Tuning a nanobody against a formaldehyde-activating protein

The target is the glutathione-dependent formaldehyde-activating protein of Hyphomonas: MAERMKGRCLCGAVQFEGTLKDGDEFGVCHCNTCQHWNGGPGMATEMVSMNISGESHLTWYSSSEWAERGFCAGCGSNLFYRLKENRDLYFVQVGCLDEPGRLTLAEHIFIEEMPGHYDFTGNAPRLTGAEFLARLQGE

The starting binder is a 116-residue nanobody: EVQLVESGGGLVQAGGSLRLSCAASGSISGVFMMGWYRQAPGKQRVVVASINYRGSLDYSNSVKGRFTISRDNAKNTVYLQMNSLKPEDTAVYYCWLLDSPDEGYWGQGTQVTVSS

Computed backbone of the complex, before any changes:
Amino acid sequence: MAERMKGRCLCGAVQFEGTLKDGDEFGVCHCNTCQHWNGGPGMATEMVSMNISGESHLTWYSSSEWAERGFCAGCGSNLFYRLKENRDLYFVQVGCLDEPGRLTLAEHIFIEEMPGHYDFTGNAPRLTGAEFLARLQGE
Amino acid sequence: EVQLVESGGGLVQAGGSLRLSCAASGSISGVFMMGWYRQAPGKQRVVVASINYRGSLDYSNSVKGRFTISRDNAKNTVYLQMNSLKPEDTAVYYCWLLDSPDEGYWGQGTQVTVSS
């Protein structure tokens, strides 16, 4: 079942709708670059077939040679991450979705970079970057 | 530092198949995403196929159903199986790896040439 989801920035000037790529799941990235951008971990789900309105309020920050991060210029809401050479696939901050509670936390990555002052409930797998590589090899 | 070495390119007739390999070595601290992109003469680079840290696969529309990204458990090696090749697939194919959302590496590339 192809799941469409709507979302917006805090002020509503940027609104979007897209298809959840691989079901109703999201992941948590504890890496240092996500921490610096969000003031906390990155909690994102992949979306495709995005329809975005209010693009004049959407700013793309070139965070690396490879990637750009989208935010609302008016309210500062961090919305998107995508590869510059694959702009059809969006990693969308799940807190910006209209119904974020429909998504289930599937796993954590870069757990070795998680600061000790927060934690999460539940039993989702907690992977280091190296453990992700080993898991791919085991399948 | 991470080193990526591609192999398996070459000349093939239209309708044929090739299997590209990408061996990753060095100090791999993590993998956010891996994949392949290609660059044809005079064109921009485009992502062909990718696999991310959740195991999610993505393919460009031009190769969907014909190309498959996969891996070899024994060797830290990622593959691109390319079937039903067309002259439009002629390009240099590059393996790439992001070891974080904002940092990555790519290899030297391997030439694929599809004759009509």
């Amino acid at each position: 079942m192809a799941e469409r989801m709507k979302g917006r920035c805090l002020c509503g000037a940027v609104q979007f709708e897209g298809t959840l790529k691989d079901g109703d799941e999201f992941g948590v990235c504890h890496c240092n670059t996500c921490q610096h951008w969000n003031g906390g971990p990155g909690m994102a789900t992949e979306m495709v077939s995005m329809n975005i309105s209010g693009e004049s309020h959407l700013t793309w920050y070139s965070s690396s040679e490879w990637a750009e991060r989208g935010f609302c210029a008016g309210c500062g809401s961090n919305l998107f991450y995508r590869l510059k050479e694959n702009r059809d696939l969006y990693f969308v901050q799940v807190g910006c979705l209209d119904e974020p509670g429909r998504l289930t936390l599937a796993e954590h990555i870069f757990i070795e970079e998680m600061p000790g002052h927060y934690d999460f409930t539940g039993n989702a797998p907690r992977l280091t970057g190296a453990e992700f590589l080993a898991r791919l090899q085991g399948e | 530092e991470v080193q990526l070495v591609e192999s398996g390119g070459g000349l093939v007739q239209a309708g044929g198949s090739l299997r590209l390999s990408c061996a990753a070595s060095g100090s791999i601290s993590g993998v956010f995403m891996m994949g392949w992109y290609r660059q044809a003469p005079g064109k921009q680079r485009v992502v062909v196929a990718s696999i991310n840290y959740r195991g999610s696969l993505d393919y460009s529309n031009s190769v969907k159903g014909r190309f498959t990204i996969s891996r070899d458990n024994a060797k830290n090696t990622v593959y691109l199986q390319m079937n039903s090749l067309k002259p439009e697939d002629t390009a240099v194919y590059y393996c790439w790896l992001l070891d974080s959302p904002d940092e990555g590496y790519w290899g030297q590339g391997t030439q694929v040439t599809v004759s009509s």

Every structure and outcome described here is computed rather than measured. Numbering runs sequentially along each chain and follows no antibody scheme.

The site on the target is rich in aromatic and aliphatic side chains: Tyr81, Leu83, Phe91 and Ile109 on strands, Trp66 and Phe110 in loops, and Phe132, Leu133 and Leu136 on a helix. Its charged residues include Lys21, Glu25, Glu46, Arg69, Glu112 and Glu113. The nanobody meets this surface with all three binding loops, CDR1 to CDR3, and part of its framework. Each mutant is made from the best design so far, called the parent, and compared with it.

The first mutation, p.Gly30Asn in CDR1, is predicted to be neutral. The glycine only grazes the target's Phe110, Gly129 and Ala130, whereas asparagine rests against Phe110 and hydrogen bonds to target Glu112. Added contacts do not guarantee a better design, and the parent stays.

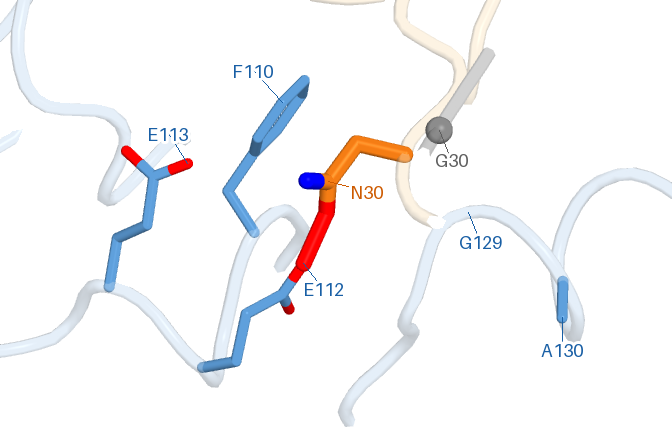
Mutation p.Gly30Asn, with the old residue in gray, the new one in orange and target residues, including Phe110 and Glu112, in blue. Here and below, any dashes link polar atoms that lie close in one sampled model; the text follows the consensus of the predictions, so the two can differ.

In CDR2, p.Tyr53Trp ranks about level with the parent. The larger ring keeps tyrosine's contacts with target Ile109 and Phe132 and also reaches Gly27, Val28 and Cys29. There seems to be room here, but little reward for filling it, so tyrosine remains.

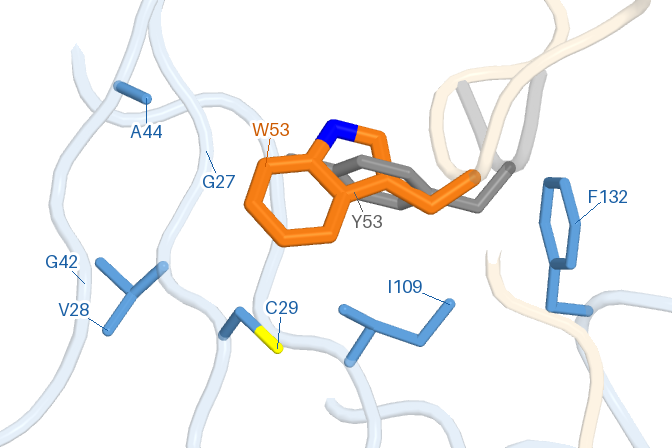
Mutation p.Tyr53Trp among target Gly27, Val28, Cys29, Ile109 and Phe132.

The CDR2 pair p.Ile51Val and p.Asn52Ser is computed to be favorable. Valine keeps isoleucine's contact with target Leu136 and adds Phe132. Serine preserves asparagine's hydrogen bond to target Glu46 and also touches Phe91. Smaller side chains may let the loop settle more comfortably, though this mutant cannot separate their effects. Both are carried forward.

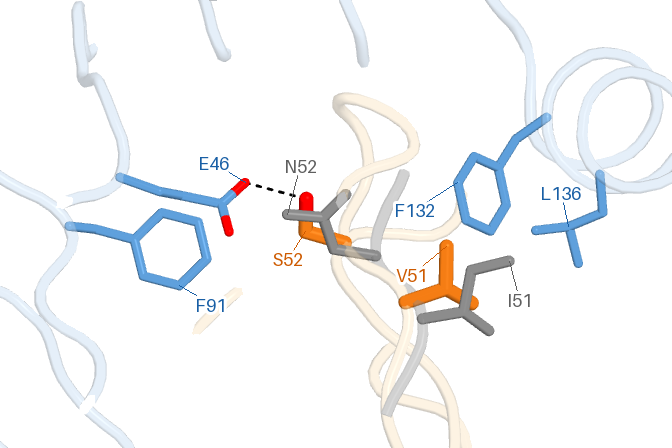
Mutations p.Ile51Val and p.Asn52Ser with target Glu46, Phe91, Phe132 and Leu136.

Further along CDR2, p.Leu57Ser is predicted to be neutral and is not kept. Both residues hydrogen bond to target Lys21 through the backbone, which may be why the side chain matters little.

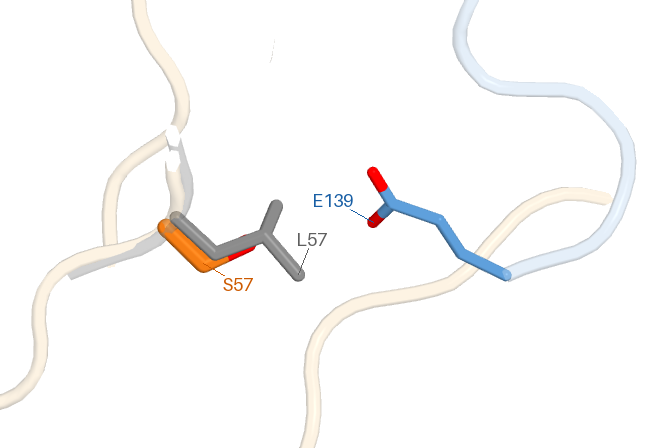
Mutation p.Leu57Ser with target Glu139.

Combining p.Phe32Ser in CDR1 with p.Leu98Phe in CDR3 gives a far poorer predicted binder. In the parent, Phe32 nestles among the target's Tyr81, Phe91 and Phe110, while Leu98 lies against target Trp66. The mutant cannot be placed reliably on the target. Lost aromatic packing, crowding at Trp66 or both could be responsible.

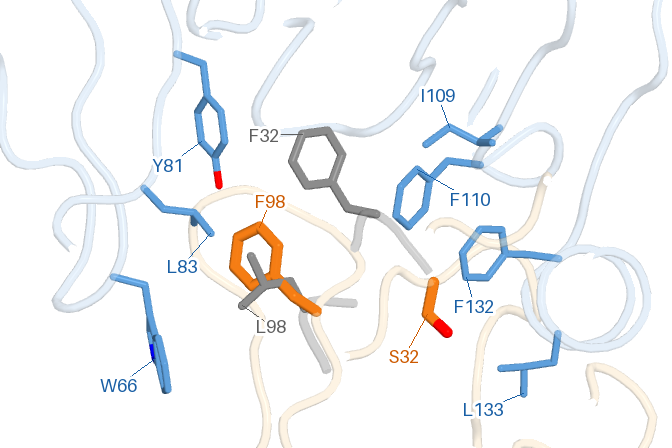
Mutations p.Phe32Ser and p.Leu98Phe overlaid on the parent's pose, with target Trp66, Tyr81 and Phe110.

The CDR3 mutation p.Ser100Arg is predicted to be beneficial. Serine scarcely reaches the target's Thr33 and Phe110. Arginine lies against Phe110 and forms salt bridges with target Glu112 and Glu113. A long side chain with a positive tip plausibly suits a spot where a ring neighbors acidic residues. This mutant becomes the parent.

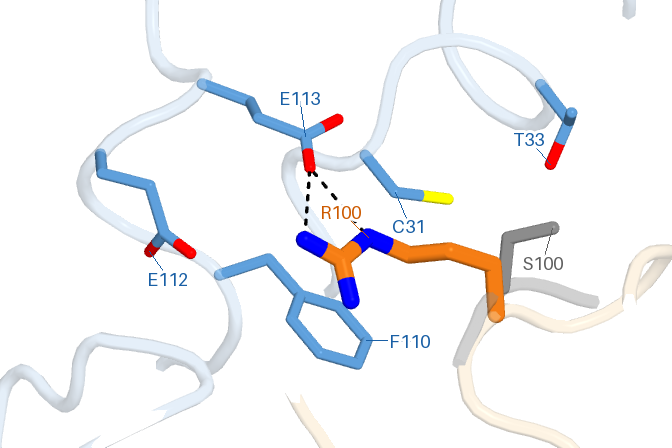
Mutation p.Ser100Arg with target Phe110, Glu112 and Glu113.

Together, p.Gly30Arg and p.Tyr53Leu rank worse. Where glycine made only glancing contact, Arg30 presses on target Phe110 and Gly129 and pairs with Glu113, while the binder's Arg100 loses its own Phe110 contact. Leu53 keeps target Ile109 but gives up Phe132. The arginines may compete for one patch, or the ring at position 53 may be missed.

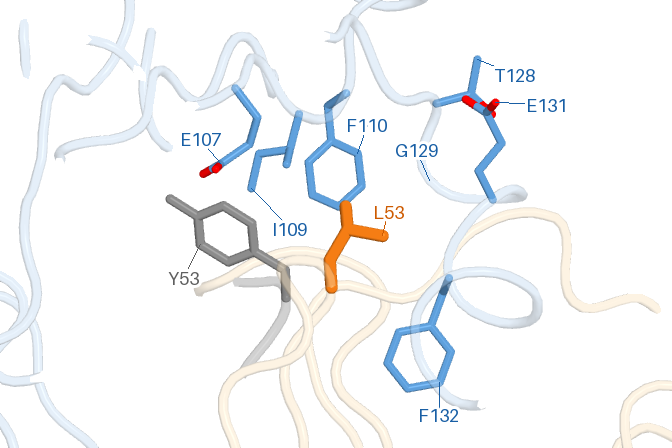
The p.Tyr53Leu mutation with target Ile109, Phe110 and Phe132.

The mutant carrying p.Phe32Ile and, in CDR3, p.Gly104Tyr is computed to be strongly unfavorable. It removes the ring that meets the target's Tyr81, Phe91 and Phe110, and adds bulk where glycine just brushes target Trp66. No dependable model of the complex emerges, and either mutation could be the cause.

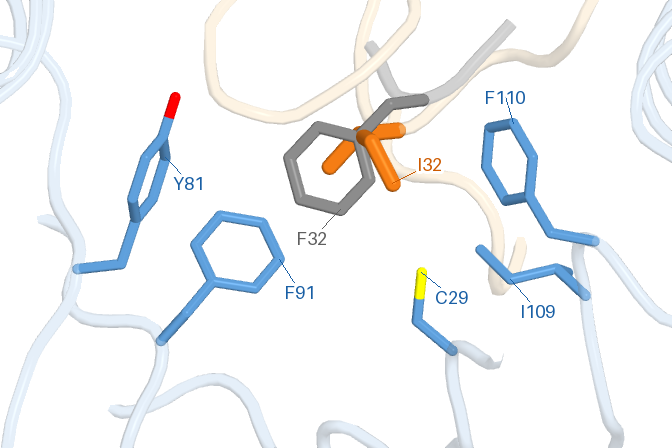
The p.Phe32Ile mutation with target Tyr81, Phe91 and Phe110.

With p.Ser56Trp in CDR2, the ranking hardly moves. Serine hydrogen bonds to target Asp22 and Glu46. Tryptophan keeps the first bond, loses the second and leans on target Lys21 and Asp22. The trade appears even, and serine stays.

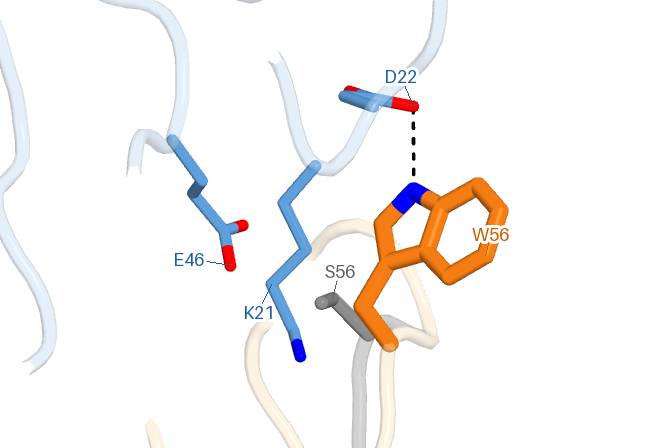
Mutation p.Ser56Trp beside target Lys21, Asp22 and Glu46.

Pairing p.Ser29Ala in CDR1 with p.Pro101Arg in CDR3 is predicted to be deleterious. Alanine firms up serine's faint contact with target Ala130. Proline, however, sits against target Cys31 and Tyr81, with a backbone hydrogen bond to Tyr81, and arginine exchanges all this for a light touch on target Thr33. That loss is the likelier cause, though it is not isolated here.

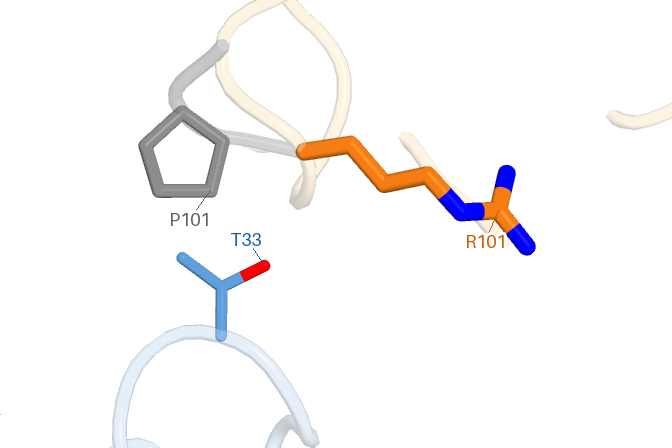
Mutation p.Pro101Arg near target Thr33, with the parent overlaid on the mutant's pose.

Next door, p.Asp102Leu ranks far worse. The aspartate hydrogen bonds to target Thr33 and Ser63 and forms a salt bridge with Arg69. Leucine has a similar branched shape but can make none of these side-chain bonds, which probably explains why the mutant finds no convincing placement.

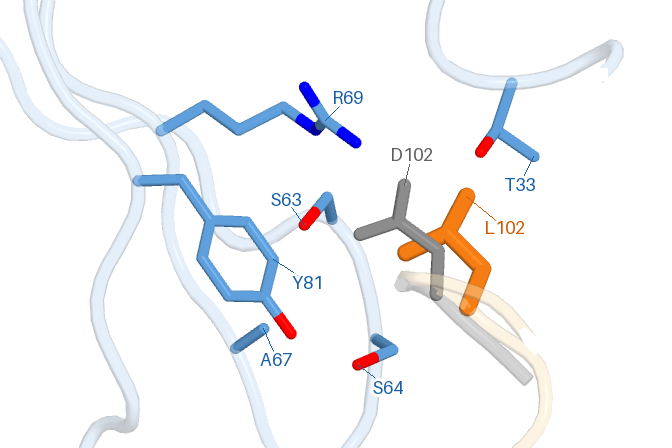
Mutation p.Asp102Leu overlaid on the parent's pose, with target Thr33, Ser63 and Arg69.

The reversion p.Ser52Asn is inferior by the score. Both residues hydrogen bond to target Glu46, and in this comparison it is asparagine that touches Phe91, so the contacts do not explain the drop. Because the binder's Val51 is retained, the result does show that serine is preferred in its own right in this parent.

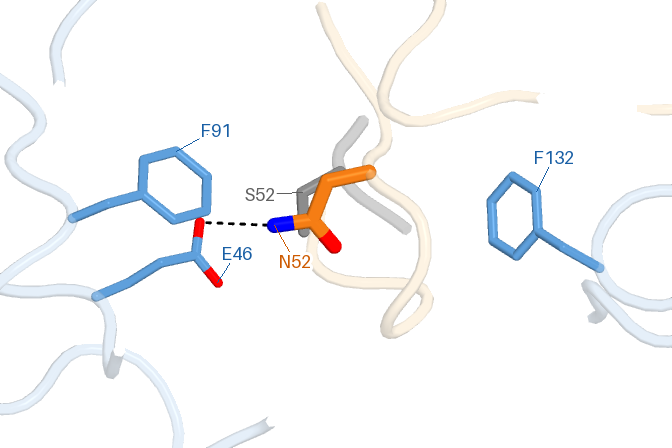
Mutation p.Ser52Asn with target Glu46, Phe91 and Phe132.

The mutation p.Asp102Met is predicted to be severely deleterious, and its position on the target is left uncertain. Methionine is more flexible than leucine, but it likewise cannot replace aspartate's bonds to target Thr33, Ser63 and Arg69. Both results suggest that this spot needs a polar, probably acidic, partner.

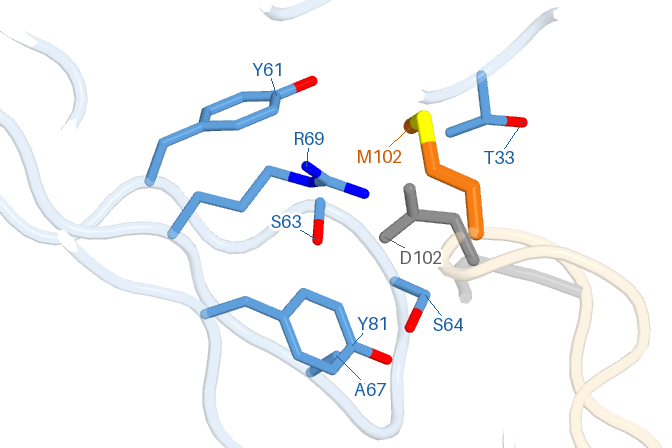
Mutation p.Asp102Met among target Thr33, Ser63, Ser64 and Arg69.

In CDR2, p.Arg54Lys makes a poorer predicted binder. Arginine lies against target Glu25 and Phe26 and forms a salt bridge with Glu25, whereas lysine rests only on Glu107. The charge is unchanged, so arginine's reach and broad hydrogen-bonding tip may be what counts.

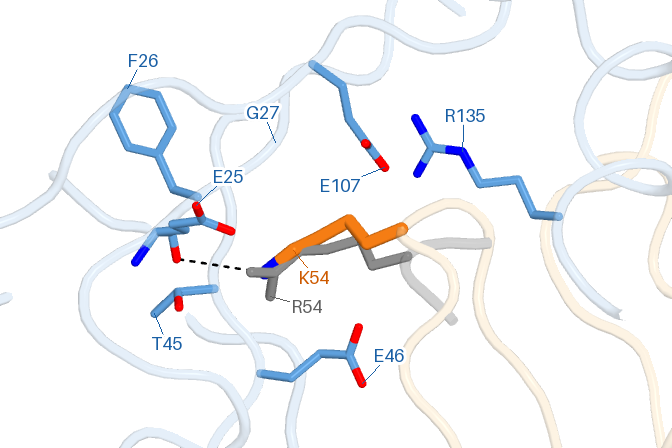
Mutation p.Arg54Lys with target Glu25, Phe26, Glu46 and Glu107.

On its own, p.Pro101Ile ranks far worse. Isoleucine retains proline's contacts with target Cys31 and Tyr81, including the backbone hydrogen bond, and adds Thr33, so these contacts offer no explanation. Proline's ring restricts the backbone and may hold CDR3 in shape, something neither isoleucine nor the earlier arginine would do.

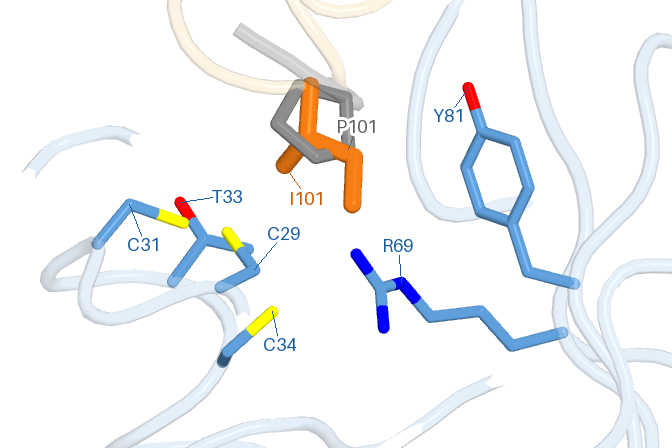
Mutation p.Pro101Ile with target Cys31, Thr33 and Tyr81.

Also in CDR3, p.Tyr105Trp is computed to be unfavorable. Both rings only skim target Trp66, and the contacts reveal no reason for the difference.

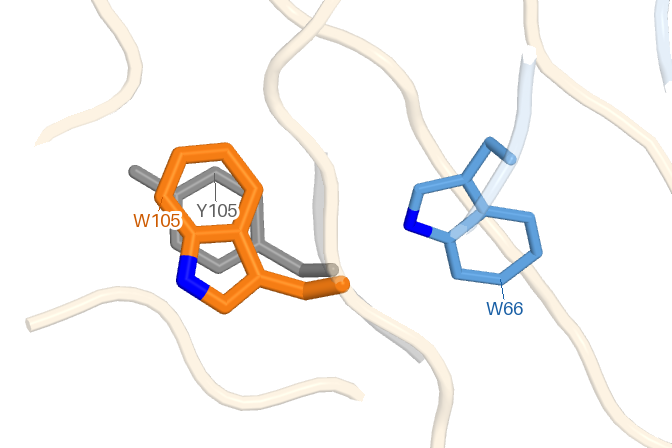
Mutation p.Tyr105Trp near target Trp66.

The CDR2 mutation p.Asp58Thr gives a better predicted binder. Aspartate forms a salt bridge with target Lys21, hydrogen bonds to Asn86 and touches Leu89. Threonine gives up Lys21, keeps the others and adds target Asp88, whose negative charge may suit an uncharged neighbor. Contacts shift elsewhere too: the binder's Tyr37 gains a hydrogen bond to the backbone of target Trp66, while the binder's Arg45 loses its salt bridge to target Glu85. The benefit may therefore not be purely local. Threonine is kept.

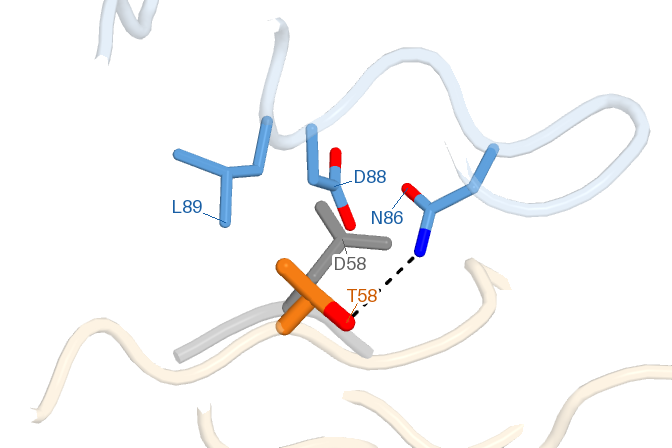
Mutation p.Asp58Thr with target Asn86, Asp88 and Leu89, and the parent overlaid on the mutant's pose.

The best design overall carries p.Ile51Val, p.Asn52Ser, p.Asp58Thr and p.Ser100Arg. It ranks far better than the start, and its interface is predicted with confidence.

Its sequence is: EVQLVESGGGLVQAGGSLRLSCAASGSISGVFMMGWYRQAPGKQRVVVASVSYRGSLTYSNSVKGRFTISRDNAKNTVYLQMNSLKPEDTAVYYCWLLDRPDEGYWGQGTQVTVSS

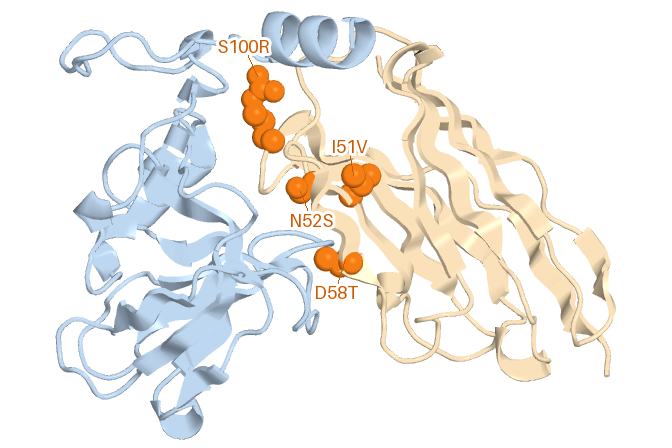
The final complex, with the target in pale blue, the binder in pale orange and side chains that differ from the start as orange spheres.

Against this target, the predictions favor a CDR3 with arginine at 100 for the target's Phe110, Glu112 and Glu113, proline at 101 against its Cys31 and Tyr81, and aspartate at 102 for its Thr33, Ser63 and Arg69. In CDR2 they favor a small serine at 52 beside target Glu46, arginine at 54 toward target Glu25, and an uncharged threonine at 58 beside target Asn86 and Asp88.

The modelled hydrophobic contact rests largely on the binder's Phe32, Met33, Tyr53, Trp96, Leu98 and Trp106. Aromatic rings at 32 and 53 look worth keeping, although each is removed only alongside another mutation. Asparagine at 30, tryptophan at 53 or 56, and serine at 57 are tolerated without gain. The predictions argue most strongly against hydrophobic side chains at 102 and against replacing Pro101, and they give no reason to add bulk simply to touch more of the target.